Scientist: The target is a DUF4157 domain-containing protein from Phaeodactylibacter: MNYWWAIFMPGLLLLSCQPVPEAESTFEPSPGKVVHLLDSIQAAQQLQTDKKEGFFEKISPLDTRLQMGIPLDSAIPAPVLRKNYKPFLGRQAMPLKTTDRTLLKATFEQAYAFCDSLSPGLLPDTVLLGKMETDIFGPSVYFTRERAIFIPKNELYEGNQALLPVVLHELFHLISRYNPALRSKLYALIGFQKLDAPLHFPTPLLKRRLLNPDGIDHNYAIELPDSTGEAKRYISVITADTAGPYPGKRYFDYIDFRLYPLLPTDTGYTVQPQGVPPEAAPGFFGQIGDNTGYIIHPDEILADNFVLLVLRKTGKKNFAARPLSEGGETLLRQMEAVLKR

The starting design is a 93-residue minibinder: ESEKERKIKKYKKKILKVLKDFSPELREYVEELMEDLDPTARQLKAILNILKRANEYMKEKGTPLSNLELVGIKRRIFLVLEYLDDDDDDDDD

Predicted structure:
């Protein structure tokens, strides 16, 4: 060892041991609004935290098993699944490349400009953006948690010119999450009314329930006629269909969306164990309209309608390639009236 | 035949090739859109990218698209045609 001091060349070691925050870790898409571009450490923390909606207290072990890709016939106990889930989510976090940051900055500046022209101050003061692997839900599946939007890596490529509509969809989830009075008005446009009492899931149903991170709440119900024509309240629930003959290879292979009737009780409502498919629920499609097929939660229905409304306001020549139904057009006009206040 | 027309033919051919790996429902949906709406080269390239990424994912996992994934892809293709402008529309200097 010719010169032992060379082993501790502090400048070189400091560069290799400590990441330096980039100057472009935030931007201001409109006055008083800030977007944070998370590094992988910050994204990992955000993936594992939900103080706003209690996602981690509500998620079933079966849901975590499916997200982690653990075979259904594996004998892993629920406490182990719960213990491993947050570390699994943290490992999904990825760093944003410079080209990713450029794309996101341009896209979010446009999104804020369009939303501000629709209703000033509509979007949250703070939004966090994290990049993630595609191993949870799939390569094109975004989700939100608190004020964070998590973007799958395959969506962040040079020349992705279809990013703005998906960004608007995710931003709607944040608008809805943080504006409960506005949410109730918007939900009413598609027939969903806030429940006035607590909701109870029977344990067998709760064990099969899948939790949509963008639509955690089941505290809004739609009133529909039952088989006798009597008005009943229903909630939108997704569950895991694990009874099929195939092994299932992706999270979306398991999703079974149904409408579950509620039974009033002395202390609130109890979700009934048998759900009806939406195509067997008279009146459902008449109330939610026909602007989207992504109907697994009222927040998803409204997010897709929000995208159409905002894009309409751009006035682009190609906007009317496929005209909406008269009812679909009416829903957008009603949504605009609610959002403009 | 112009440069734009050659790009359109190229992208349509690539789209038709990748569609062979998808369900008849998605194939017919995209083919109808291409015939009815005369998408621009920019729109066709965006559609091709959506389909290629979905195809790579299906091949990696060895399963077809679920019903919800199909809904999502059709919607994304629809929005490309509604949102994505020809560059000529941005000549409003």
């Amino acid at each position: 060892m010719n010169y032992w001091w060379a082993i501790f060349m502090p400048g070189l070691l400091l560069l290799s041991c400590q990441p330096v925050p980039e100057a472009e870790s935030t931007f201001e898409p409109s006055p008083g609004k800030v977007v944070h571009l998370l590094d992988s450490i910050q994204a990992a923390q955000q993936l594992q935290t939900d103080k706003k909606e209690g996602f981690f207290e509500k998620i079933s072990p079966l849901d975590t098993r499916l997200q982690m890709g653990i075979p259904l016939d594996s004998a892993i106990p629920a406490p182990v699944l719960r213990k491993n889930y947050k570390p699994f989510l943290g490992r999904q976090a990825m760093p944003l490349k410079t080209t990713d940051r450029t794309l996101l900055k341009a896209t979010f500046e446009q999104a804020y400009a369009f939303c501000d022209s629709l209703s000033p101050g509509l979007l949250p003061d703070t939004v966090l953006l994290g990049k993630m692997e595609t191993d949870i839900f799939g390569p094109s599946v975004y989700f939100t948690r608190e004020r964070a939007i998590f973007i799958p890596k395959n969506e962040l490529y040079e020349g992705n010119q279809a990013l703005l509509p998906v960004v608007l969809h995710e931003l709607f989830h944040l608008i809805s999450r943080y504006n409960p009075a506005l949410r109730s008005k918007l939900y009413a446009l598609i027939g969903f009314q806030k429940l006035d009492a607590p909701l109870h899931f029977p344990t067998p149903l709760l064990k099969r329930r899948l939790l949509n991170p963008d639509g955690i709440d089941h505290n809004y119900a739609i009133e529909l006629p039952d088989s006798t024509g009597e008005a009943k309240r229903y909630i939108s629930v997704i569950t895991a269909d694990t009874a099929g003959p195939y092994p299932g290879k992706r999270y979306f292979d398991y999703i079974d969306f149904r409408l579950y009737p509620l039974l009033p009780t002395d202390t609130g409502y109890t979700v009934q164990p048998q759900g009806v498919p939406p195509e067997a629920a008279p009146g459902f499609f008449g109330q939610i309209g026909d602007n989207t097929g992504y109907i697994i939660h009222p927040d998803e229905i409204l997010a897709d309608n929000f995208v159409l409304l905002v894009l309409r306001k751009t006035g682009k020549k190609n906007f009317a390639a496929r005209p909406l139904s008269e009812g679909g057009e009416t829903l957008l006009r009603q949504m605009e009236a609610v959002l403009k206040r | 035949e112009s440069e734009k027309e050659r790009k359109i033919k190229k992208y349509k051919k690539k789209i038709l090739k990748v569609l062979k790996d998808f369900s008849p429902e998605l194939r017919e949906y995209v083919e109808e859109l291409m015939e009815d709406l005369d998408p621009t080269a920019r729109q066709l390239k965006a559609i091709l990218n959506i389909l290629k990424r979905a195809n790579e994912y299906m091949k990696e996992k060895g399963t077809p698209l679920s019903n919800l994934e199909l809904v999502g892809i059709k919607r994304r293709i629809f929005l490309v045609l509604e949102y994505l402008d020809d560059d000529d529309d941005d000549d409003d200097d």

How does it sit?

Colleague: Binder helix 4 makes most of the contacts, running from target F252 and Y294 past D304 to P165 and F319. Helix 3 meets target Q161, Y157 and R250, while helix 2 rests on A321 and R322. All structures and binding effects here are computed estimates, awaiting experimental confirmation.

Scientist: Is L68Y, in binder helix 4, beneficial for engaging the target?

Colleague: No, it is predicted to be strongly detrimental. Leucine packs against target F252, I255, Y294 and I296. Tyrosine keeps only F252 and I255, and binder R75 loses its hydrogen bonds to the target backbone. The larger, polar-tipped ring probably fits this hydrophobic patch poorly.

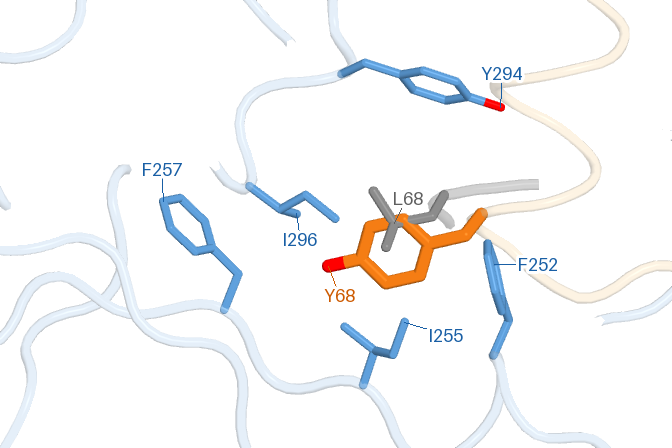
L68Y near target F252, I255, Y294 and I296, with the old side chain gray, the new one orange and target residues blue. Dashes in these pictures mark polar contacts in a single prediction; only those that persist from model to model count as bonds in the text.

Scientist: Do Y57W, T63A and V71L together leave binding better or worse than the incumbent's?

Colleague: Far worse, by prediction. Originally, Y57 in helix 3 lies against target G138, P139 and R250, loop residue T63 hydrogen-bonds to R250, and V71 in helix 4 touches G293 and Y294. The mutant cannot be placed reliably, so its contacts are unknown and no single substitution takes the blame.

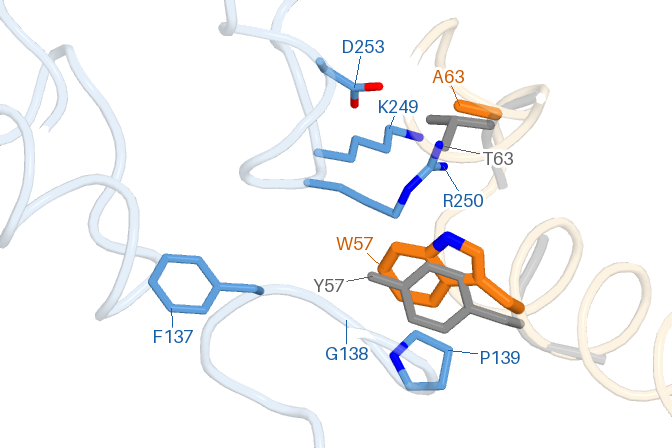
Y57W and T63A laid onto the earlier pose, near target G138, P139 and R250.

Scientist: Is D85G, in the binder's acidic tail, a gain-of-binding mutant?

Colleague: No, it is expected to lose binding. Aspartate forms a salt bridge with target K316, whereas glycine only grazes K317, N318 and F319. Losing the charge pair and loosening the backbone may both contribute.

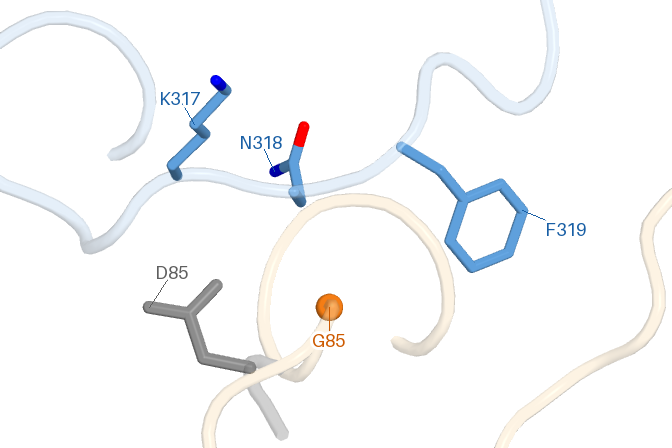
D85G near target K317, N318 and F319, with the old binder overlaid on the new pose.

Scientist: Does Y57I make a better or a worse binder?

Colleague: Neither; predicted binding stays comparable. Isoleucine keeps target P139 and trades G138 and R250 for N154. An aromatic ring seems dispensable here, and the starting design remains the incumbent.

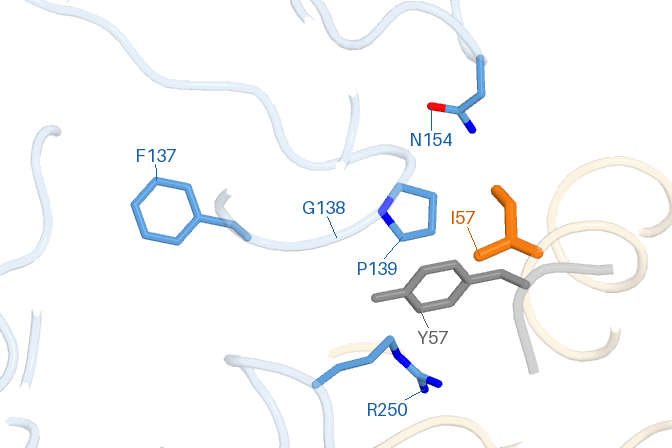
Y57I near target G138, P139, N154 and R250.

Scientist: Is D89Y, farther along the tail, likely to hurt the interaction?

Colleague: Yes, the model has it hurting badly. Neither residue holds a steady contact with the target. Binder R75 and E82 lose hydrogen bonds to the backbone of target D304 and A320, respectively, but local contacts don't explain why.

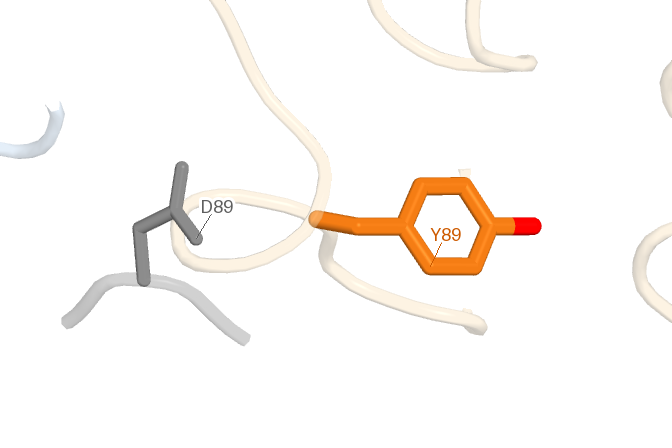
D89Y with the old binder overlaid on the new pose and no target residue close enough to draw.

Scientist: Can Y57H be regarded as beneficial?

Colleague: No, it is computed to be highly detrimental. Histidine keeps target P139 and hydrogen-bonds to T134, but the pose shifts. Binder T63 and P64 lose hydrogen bonds to target R250, and S66 leaves F252. Since isoleucine is tolerated, this position may prefer a more hydrophobic side chain.

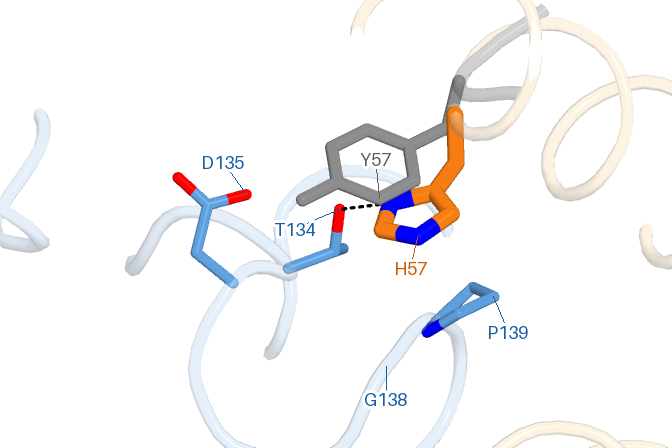
Y57H near target T134, G138 and P139, with the old binder overlaid on the new pose.

Scientist: Does the tail substitution D86A leave binding better or worse?

Colleague: Much worse, in the prediction. The aspartate has no stable partner, and alanine just brushes target K317. Binder R75 and E82 again lose hydrogen bonds to the target backbone. Negative charge near the target's lysines might matter, though no direct contact establishes that.

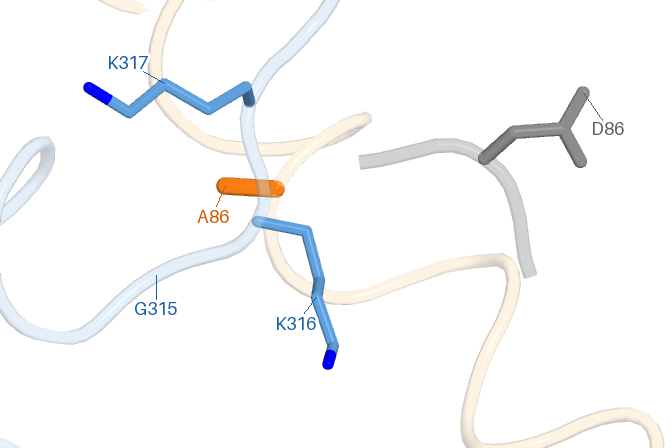
D86A near target K316 and K317, with the old binder overlaid on the new pose.

Scientist: Should Y57W, T63A and Y83W together count as a gain of binding?

Colleague: No, a large loss is predicted. W57 still lies on target P139 and R250, but A63 lacks threonine's hydroxyl and hardly reaches R250. At the end of helix 4, W83 keeps tyrosine's packing on target L164, P165 and L311 but loses its hydrogen bond to Q110. These polar losses could contribute, but their effects can't be separated.

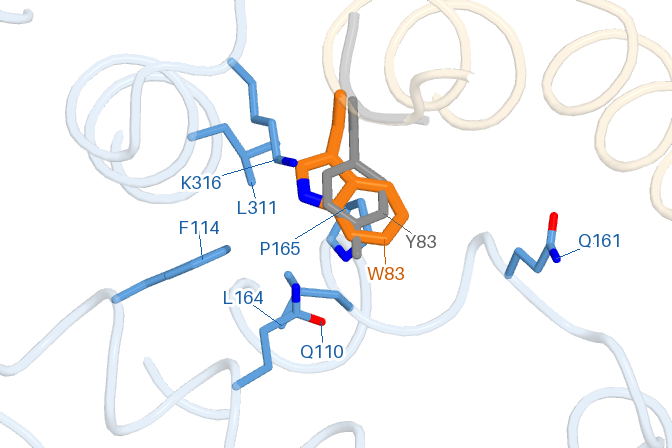
Y83W near target Q110, L164, P165 and L311.

Scientist: Does L68M give a better or a worse binder?

Colleague: A far worse one, as modelled. Methionine keeps target F252 and Y294 but loses I255 and I296. Taken with tyrosine's result, this suggests the patch needs leucine's compact, branched shape as well as hydrophobicity.

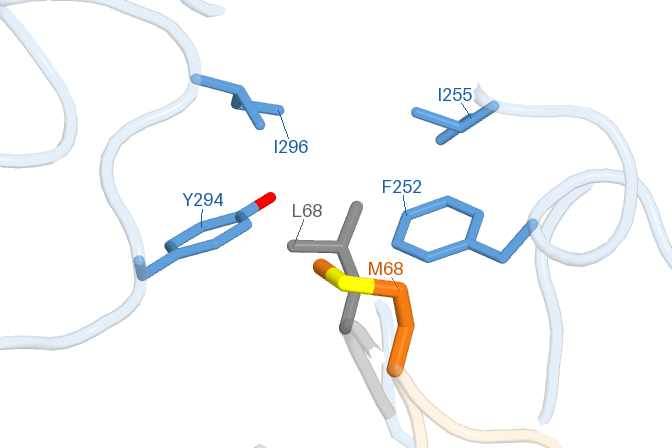
L68M near target F252, I255, Y294 and I296.

Scientist: Is K61N, at the end of helix 3, likely to hurt?

Colleague: Yes, severely, according to the prediction. Both residues touch target R250, so that contact offers no explanation. Binder R75 and E82 lose hydrogen bonds to the target backbone, far from the substitution.

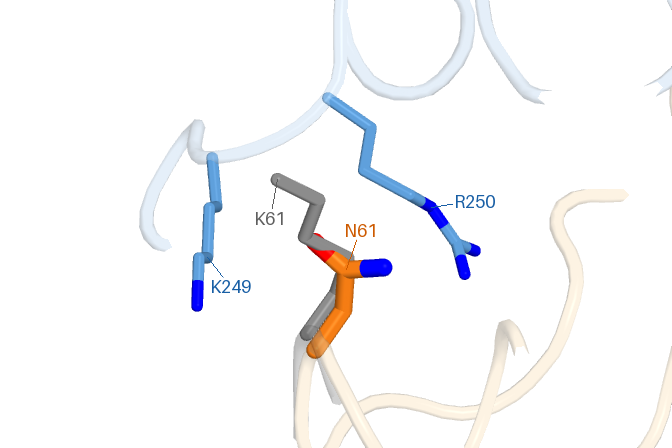
K61N near target K249 and R250.

Scientist: Is E82I, in helix 4, beneficial for engagement?

Colleague: Yes, it is predicted to be beneficial, and it becomes the incumbent. Glutamate packs on target F319 and A321 and hydrogen-bonds to the backbone from F319 to R322. Isoleucine gives up those bonds but stays against F319, while binder L81 gains a backbone hydrogen bond to target N318. A nonpolar side chain may suit this spot because burying a charge is costly.

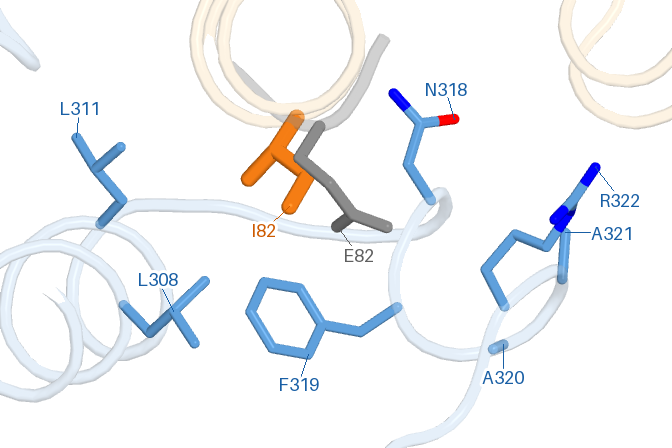
E82I near target L311, N318, F319, A321 and R322.

Scientist: Do D36Y, R42E and Y83R leave binding better or worse than that incumbent's?

Colleague: Far worse, as computed, and the pose moves. In the incumbent, D36 in helix 2 forms a salt bridge with target R322, which tyrosine loses. R42 in helix 3 hydrogen-bonds to target Q161, which glutamate scarcely touches. R83 contacts Q161 but abandons L164, P165 and L311, plausibly because charge suits that hydrophobic surface poorly. Any of these changes could be responsible.

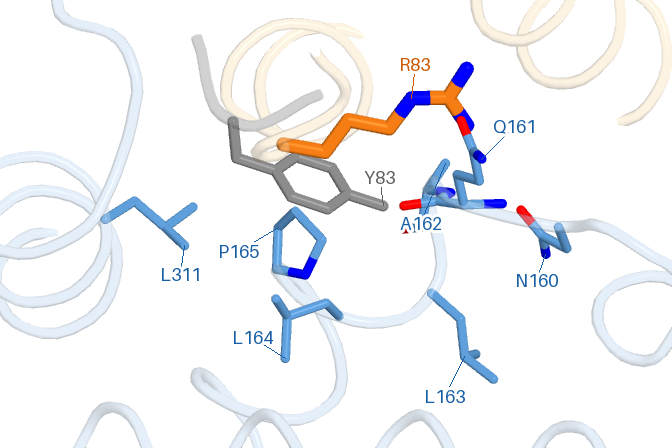
Y83R near target Q161, L164, P165 and L311.

Scientist: Do E32D, D36G and R42H make a gain-of-binding mutant?

Colleague: No, it is expected to lose heavily. Position 32, in helix 2, has no lasting target contact either way, and H42 preserves the hydrogen bond to target Q161. G36 drops the R322 salt bridge and may destabilize the helix. That makes it a suspect, but it is never changed alone.

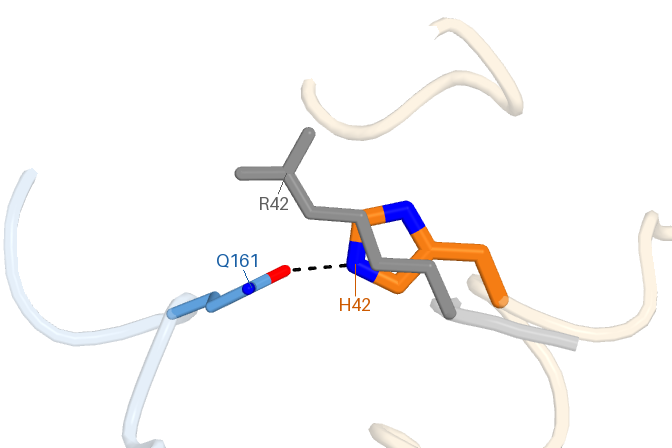
R42H beside target Q161.

Scientist: Do Y57W, E69H and L79W make a better or a worse binder?

Colleague: A better one, by prediction, and all are carried forward. W57 keeps target P139 and R250, adds G138 and hydrogen-bonds to T134. In helix 4, H69 gives up glutamate's salt bridge with target R250 but escapes the like charge of D253, hydrogen-bonds to the F137 backbone and packs on P139 and F252. W79, in the same helix, extends leucine's contacts with target P165 and V307 to V166 and D304. The rings may fill the interface more fully, but none earns individual credit, and Y57W also appears in mutants that fare badly.

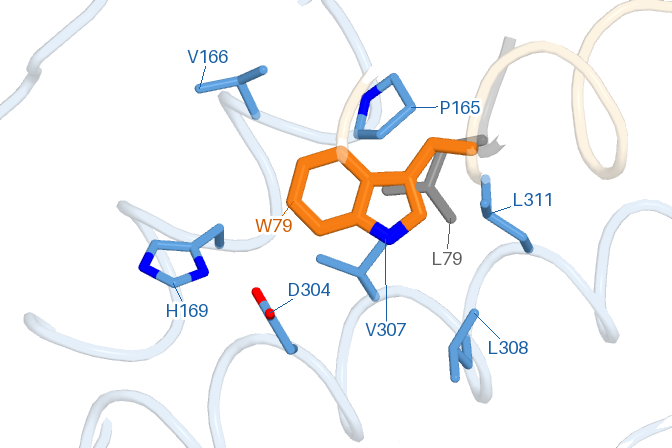
L79W near target P165, V166, H169, D304 and V307.

Scientist: Which design is best overall?

Colleague: The one carrying Y57W, E69H, L79W and E82I. It has a confidently modelled interface and is predicted to bind far better than the start: ESEKERKIKKYKKKILKVLKDFSPELREYVEELMEDLDPTARQLKAILNILKRANEWMKEKGTPLSNLHLVGIKRRIFWVLIYLDDDDDDDDD

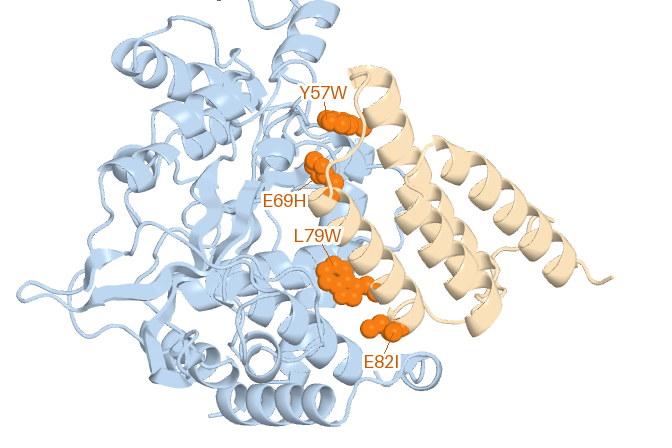
The final complex, with the target pale blue, the binder pale orange and substituted side chains as orange spheres.

Scientist: What does this target want from a binder?

Colleague: The predictions favor hydrophobic packing along binder helix 4: leucine at 68 against target F252 and I255, isoleucine at 82 against L311 and F319, and tyrosine at 83 against L164 and P165. They also favor W57, H69 and W79 as a set, covering the target's P139 loop and the surface around V166.

Salt bridges accompany that packing, from binder K61, R75, R76 and D85 to target D135, D304, E155 and K316, respectively. R75's hydrogen bonds to the target backbone vanish in many weaker mutants, but the best design lacks them too, so they seem a poor guide.

The predictions argue against tyrosine or methionine at 68, histidine at 57, asparagine at 61 and, less specifically, the combinations that replace D36 and R42. They also favor keeping the tail aspartates at 85, 86 and 89, even those with no steady target contact.